# A minibinder interface on ferrous iron transport protein A

The target is ferrous iron transport protein A from Clostridiaceae, a small protein associated with bacterial iron uptake.

Target sequence: MLLSKAKLGETFIIEKVEGKEKIKKFLFSLGCFEGQQVTLISKLAGNYVINVKDSRYAIDEGMAKCITLKG

Starting minibinder, 93 residues: GSIRRFGIILNKKRSEEDLLRLLEFARQQALEMVRSGRVITVTVSEDGSRLEMVAVAVEDPRRRMSDEEALRIFDRAAALQRRLLREYKAANQ

This is the structural model for those sequences.
């Protein structure tokens, strides 16, 4: 399931991160990698606000499409 | 944890209206962080595409940051990000 289709406020496990190398490296630096917990906090102004560990990030749709969640 | 981060990472084609909504959300995050006993710093990338807020827990209550101070710091950085994005768009029309 894509991150963009996740239920708001619910915590999921990242299944995989795919896409261009630059985007993957950036998402990995935020802690967004296979097996990591992530929560979709809100959809705001075309962005996805996610929580990873104790940090929150507003990422655009292009970055969000690179993240697949386990159901 | 003693360190929390909030980042806004933007496509430079983002409208100023959308940026303002994201900045208002981030502004509330700044207040939440300082009210939880943290001091914040806010940085903006050279091209204005990224704003990052870093909040570090402070054990001494006397060294905690007030709401007013946090908003002054955040609003200064937010204004900078908005200005840099407008300048980028003007230069690349």

The site centres on the target strand from S55 to I59, which pairs with the binder's first strand. Target residues L44, A45, N47 and V49 meet the binder's first helix, while the target's helices present the hydrophobic side chains F26, L30 and M63. All structures and binding outcomes here are computed rather than measured, and may be mistaken.

Each round compares one binder substitution with the baseline, the best design so far. A substitution is carried forward only if it ranks better.

## The paired strand and the binder's helices

Round 1 changes F to E at position 6, where the ring rests against target R56. Predicted binding is weaker, and the variant has no reliably modelled pose. Although glutamate might pair with arginine, the position probably needs a nonpolar side chain.

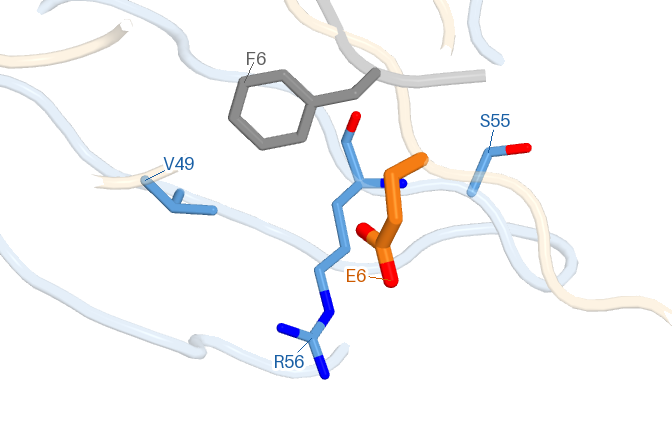
F (gray) to E (orange) at position 6, with target V49, S55 and R56 in blue. In every panel, a dashed line is a polar contact in that particular model; the description keeps to bonds found in a majority of the models.

Round 2 substitutes R to K at position 5, which hydrogen-bonds through its backbone to target S55 and R56. The ranking is essentially unchanged. Lysine keeps these bonds as well as the positive charge.

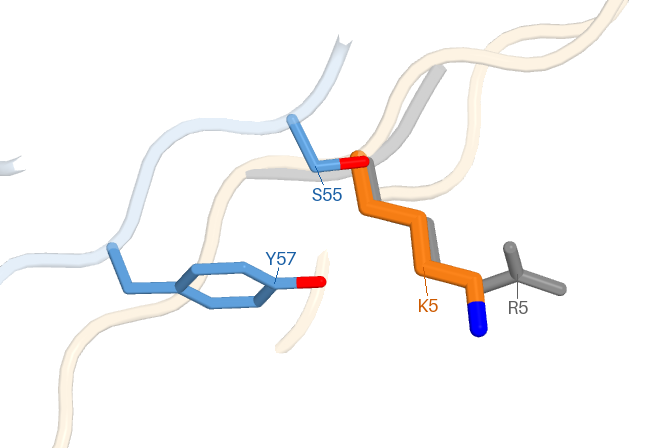
R to K at position 5, beside target S55 and Y57.

In round 3, R to V at position 4 replaces a side chain lying against target D54. The variant scores level with the baseline. Valine only grazes D54, suggesting that this packing contributes little.

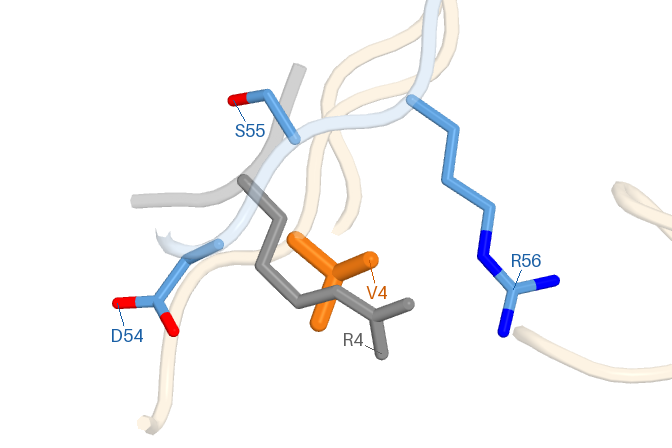
R to V at position 4, with target D54, S55 and R56.

Round 4 makes the substitution L to N at position 22, a first-helix residue nestled against target L44, A45 and N47. It ranks worse. No dependable pose emerges, but a polar amide is plausibly a poor replacement for leucine's hydrophobic surface.

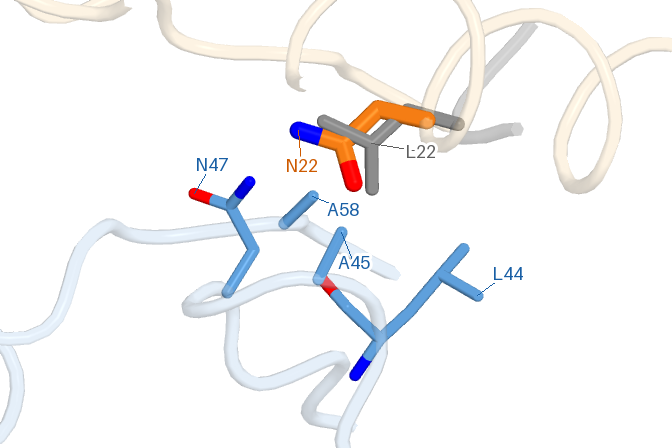
L to N at position 22, near target L44, A45, N47 and A58.

Round 5 returns to the ring against target R56, with F to I at position 6. Predicted binding holds steady, although isoleucine scarcely reaches R56. Taken with the glutamate result, this suggests that hydrophobicity matters more here than aromaticity.

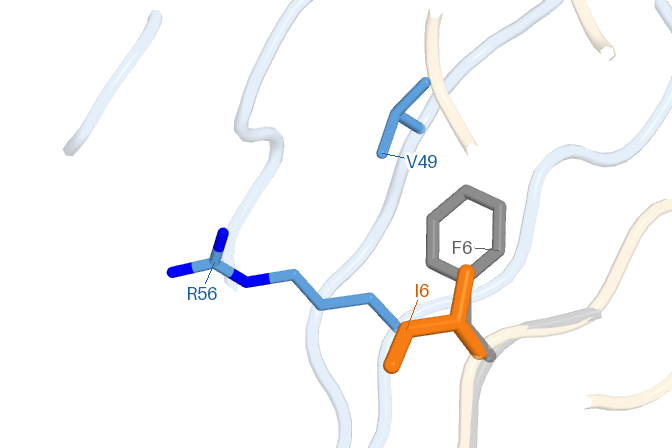
F to I at position 6, with target V49 and R56.

Round 6 changes A to E at position 79, in the second helix, which has no persistent contact with the target at this point. The design ranks about the same. Glutamate also forms no lasting contact, probably because it lies too far from the interface.

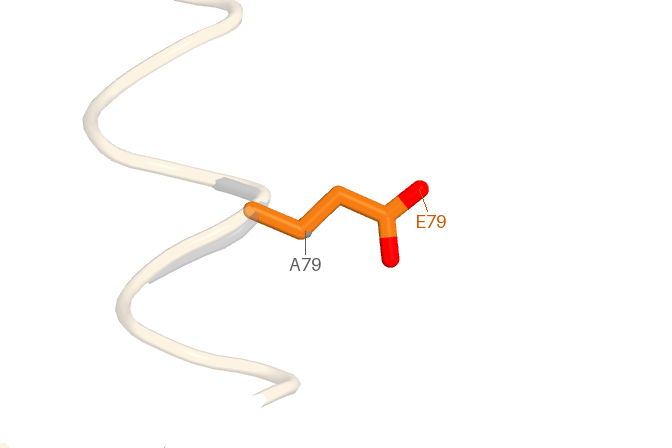
A to E at position 79, with no target residue near enough to draw.

In round 7, D to V at position 18 alters a first-helix residue touching target A45. The variant scores alongside the baseline. Valine still meets A45, and binder R5 gains a backbone hydrogen bond with target D54 and packing against S55, without evident benefit. The carboxylate appears dispensable.

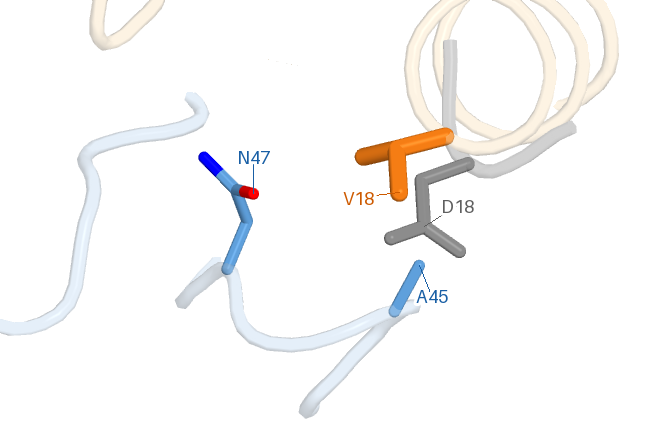
D to V at position 18, near target A45 and N47.

## The end of the strand and its surroundings

Round 8 substitutes I to F at position 9, where the side chain contacts target F26 and M63 and the backbone pairs with A58. Predicted binding is stronger, and F9 enters the baseline. Phenylalanine preserves those interactions and also reaches target L30 and Y57, so its larger ring likely fills this hydrophobic pocket more completely.

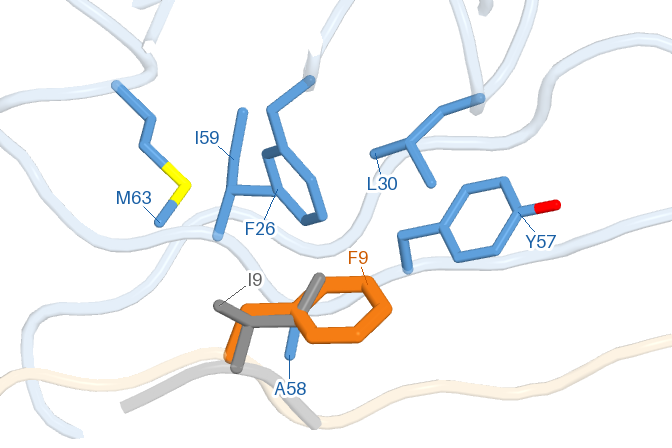
I to F at position 9, among target F26, L30, Y57, A58, I59 and M63.

Round 9 changes L to P at position 10, a loop residue that brushes target N47 and D60. The ranking hardly moves. Proline makes no stable target contact, and binder F9 loses its packing against target M63, losses that seem tolerable.

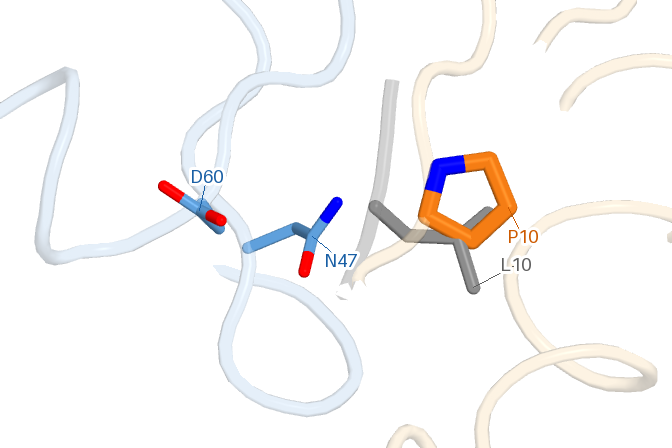
L to P at position 10, with target N47 and D60.

Round 10 revisits the aspartate against target A45, with D to Y at position 18. The design scores below the baseline, and its placement on the target is uncertain. Since valine is tolerated, tyrosine's bulk is a likelier cause than the loss of charge.

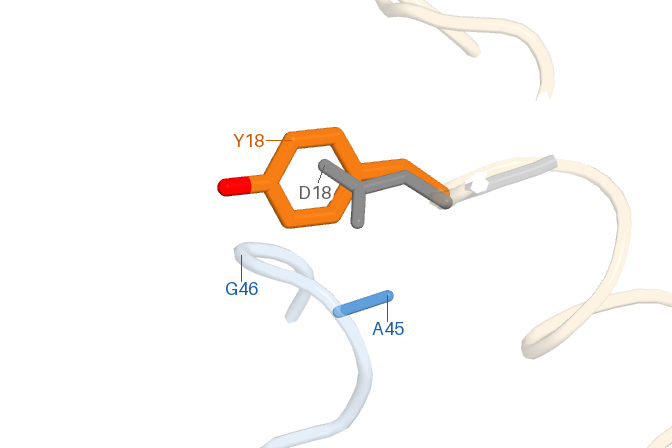
D to Y at position 18, beside target A45 and G46.

In round 11, R to D at position 5 alters the residue whose backbone bonds to target S55 and R56. Predicted binding weakens, with no trustworthy pose to inspect. Given that lysine is accepted, the cause may be charge reversal or aspartate's low tendency to form strands.

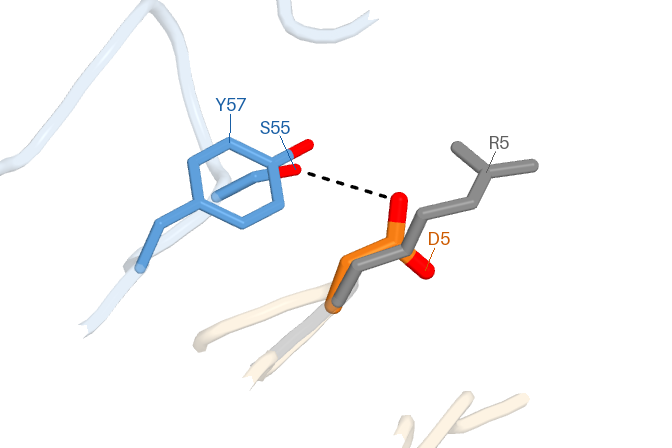
R to D at position 5, with target S55 and Y57.

## The face of the first helix

Round 12 substitutes R to E at position 21, which leans on target A45. The result is comparable to the baseline. Glutamate touches target L44 as well as A45, while binder L22 loses contact with target A45 and binder F9 with target M63. These shifts may offset each other.

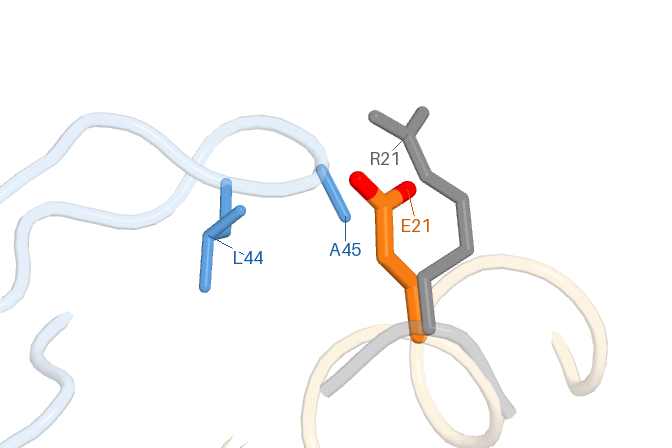
R to E at position 21, near target L44 and A45.

Round 13 changes F to Y at position 25, whose ring covers target L44 and V49. The variant ranks better and becomes the baseline. Tyrosine retains the packing and hydrogen-bonds to target R56, which loses its bond to binder Q29. Further along, the backbone of binder F9 gains hydrogen bonds to target N47 and D60, and that of binder N11 to D60. The hydroxyl probably suits a spot where hydrophobic surface borders an arginine.

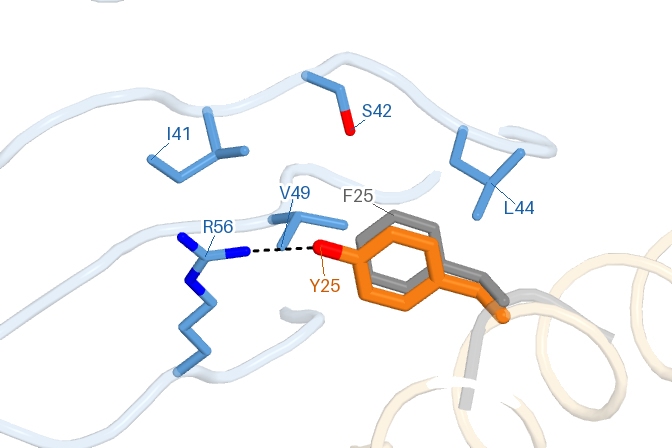
F to Y at position 25, with target I41, S42, L44, V49 and R56.

## The junction of strand and loop

In round 14, I to L at position 8 modifies a strand residue in only marginal contact with target A58. Predicted binding is much stronger, and L8 is carried forward. Leucine merely skims target N47 and A58, while binder Y25 gains packing against target R56. These contacts do not explain so large an effect, though the altered branching may help the binder's strand and helix settle together.

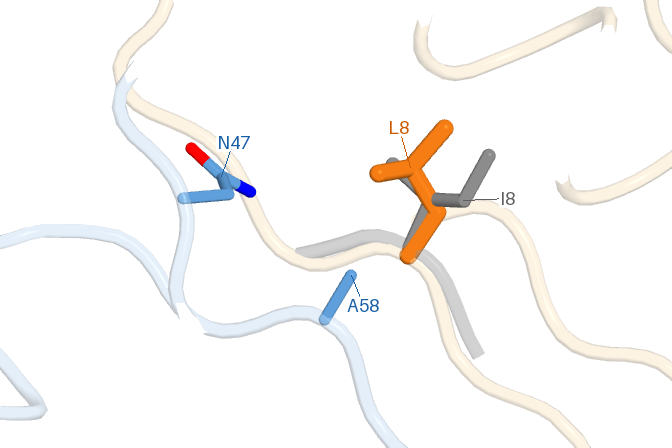
I to L at position 8, beside target N47 and A58.

Round 15 substitutes L to V at position 10, the loop residue lightly touching target N47 and D60. This design scores above the baseline and replaces it. Valine makes the same faint contacts, which leaves the gain unexplained.

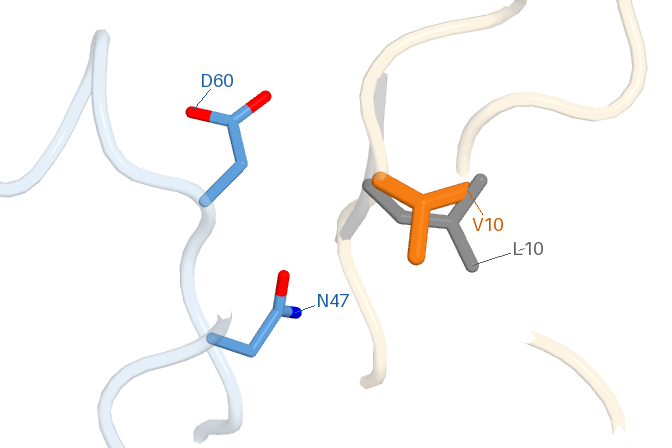
L to V at position 10, with target N47 and D60.

## The flanks of the paired strand

Round 16 changes R to E at position 50, a third-strand residue lying against target F26. It ranks worse. Glutamate still meets F26, so contact alone does not account for the result; an aromatic ring may favor a positive neighbour over a negative one.

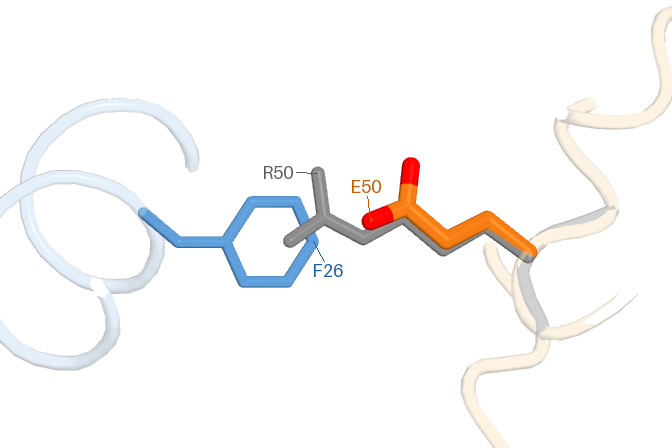
R to E at position 50, beside target F26.

In round 17, L to I at position 22 reshapes the side chain against target L44, A45 and N47. The variant scores far below the baseline. Isoleucine keeps A45 and N47 but loses L44, and binder Y25 no longer packs against target R56. As asparagine also ranks worse here, the position seems to need leucine's shape as well as its hydrophobicity.

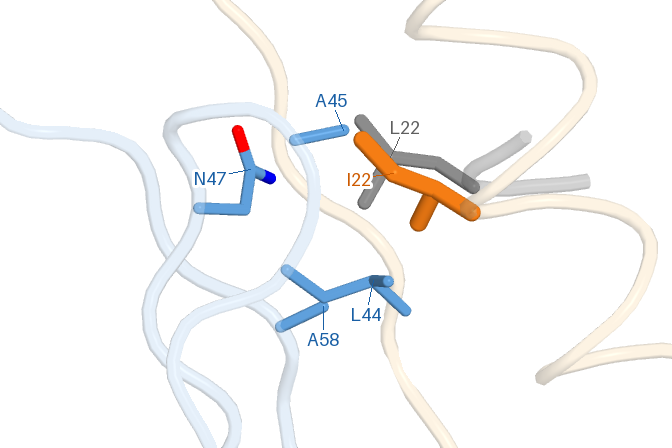
L to I at position 22, with target L44, A45, N47 and A58.

Round 18 substitutes R to F at position 14, a loop residue that rests on target G46 and hydrogen-bonds to N47 and the backbone of A45. Predicted binding is much weaker. Phenylalanine only packs against N47. Binder F9 and N11 also lose their bonds to target D60, and binder Y25 its packing against target R56. Arginine's hydrogen bonds, which a phenyl ring cannot supply, probably anchor this end of the interface.

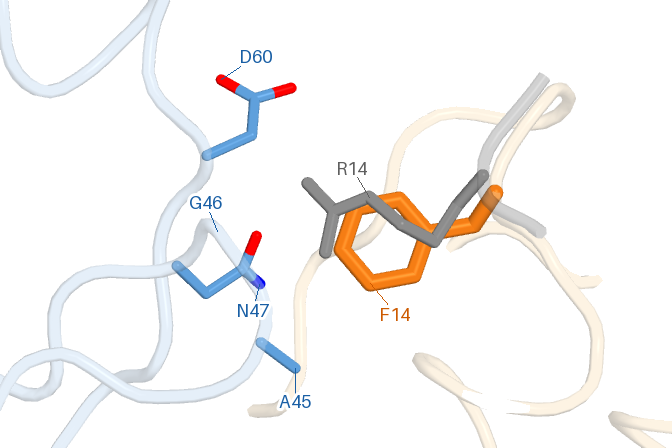
R to F at position 14, near target A45, G46, N47 and D60.

## The interface as a whole

The best design combines I to L at position 8, I to F at position 9, L to V at position 10 and F to Y at position 25. It ranks far better than the start, and its interface is modelled with confidence.

Final sequence: GSIRRFGLFVNKKRSEEDLLRLLEYARQQALEMVRSGRVITVTVSEDGSRLEMVAVAVEDPRRRMSDEEALRIFDRAAALQRRLLREYKAANQ

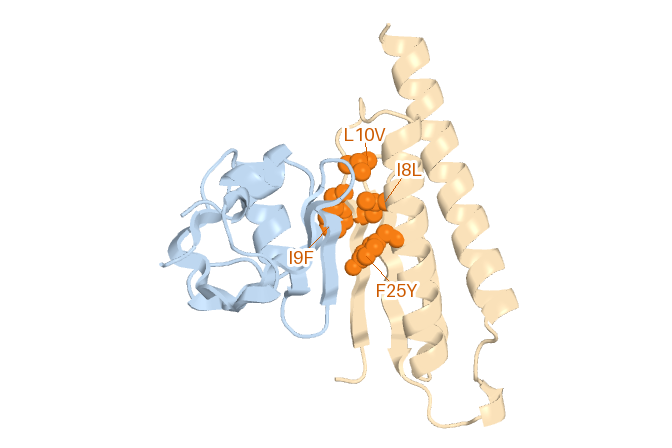
The final complex, with the target pale blue, the binder pale orange and side chains that differ from the start as orange spheres.

The predictions favor a binder strand whose backbone, at positions 5, 7 and 9, pairs with target R56, A58 and D60. Around it, they favor phenylalanine at 9 for the pocket of target F26, L30, Y57, I59 and M63, leucine at 22 against target L44, A45 and N47, and tyrosine at 25 to cover target L44 and V49 while bonding to R56. Arginine is preferred at 14, for hydrogen bonds to target A45 and N47, and at 50, beside target F26. Leucine at 8 and valine at 10 help despite little direct contact.

Binder positions 4, 21 and 79 tolerate the substitutions tried. The predictions argue against aspartate at 5, glutamate at 6 or 50, a bulky ring at 14 or 18, and a polar or β-branched replacement for leucine at 22.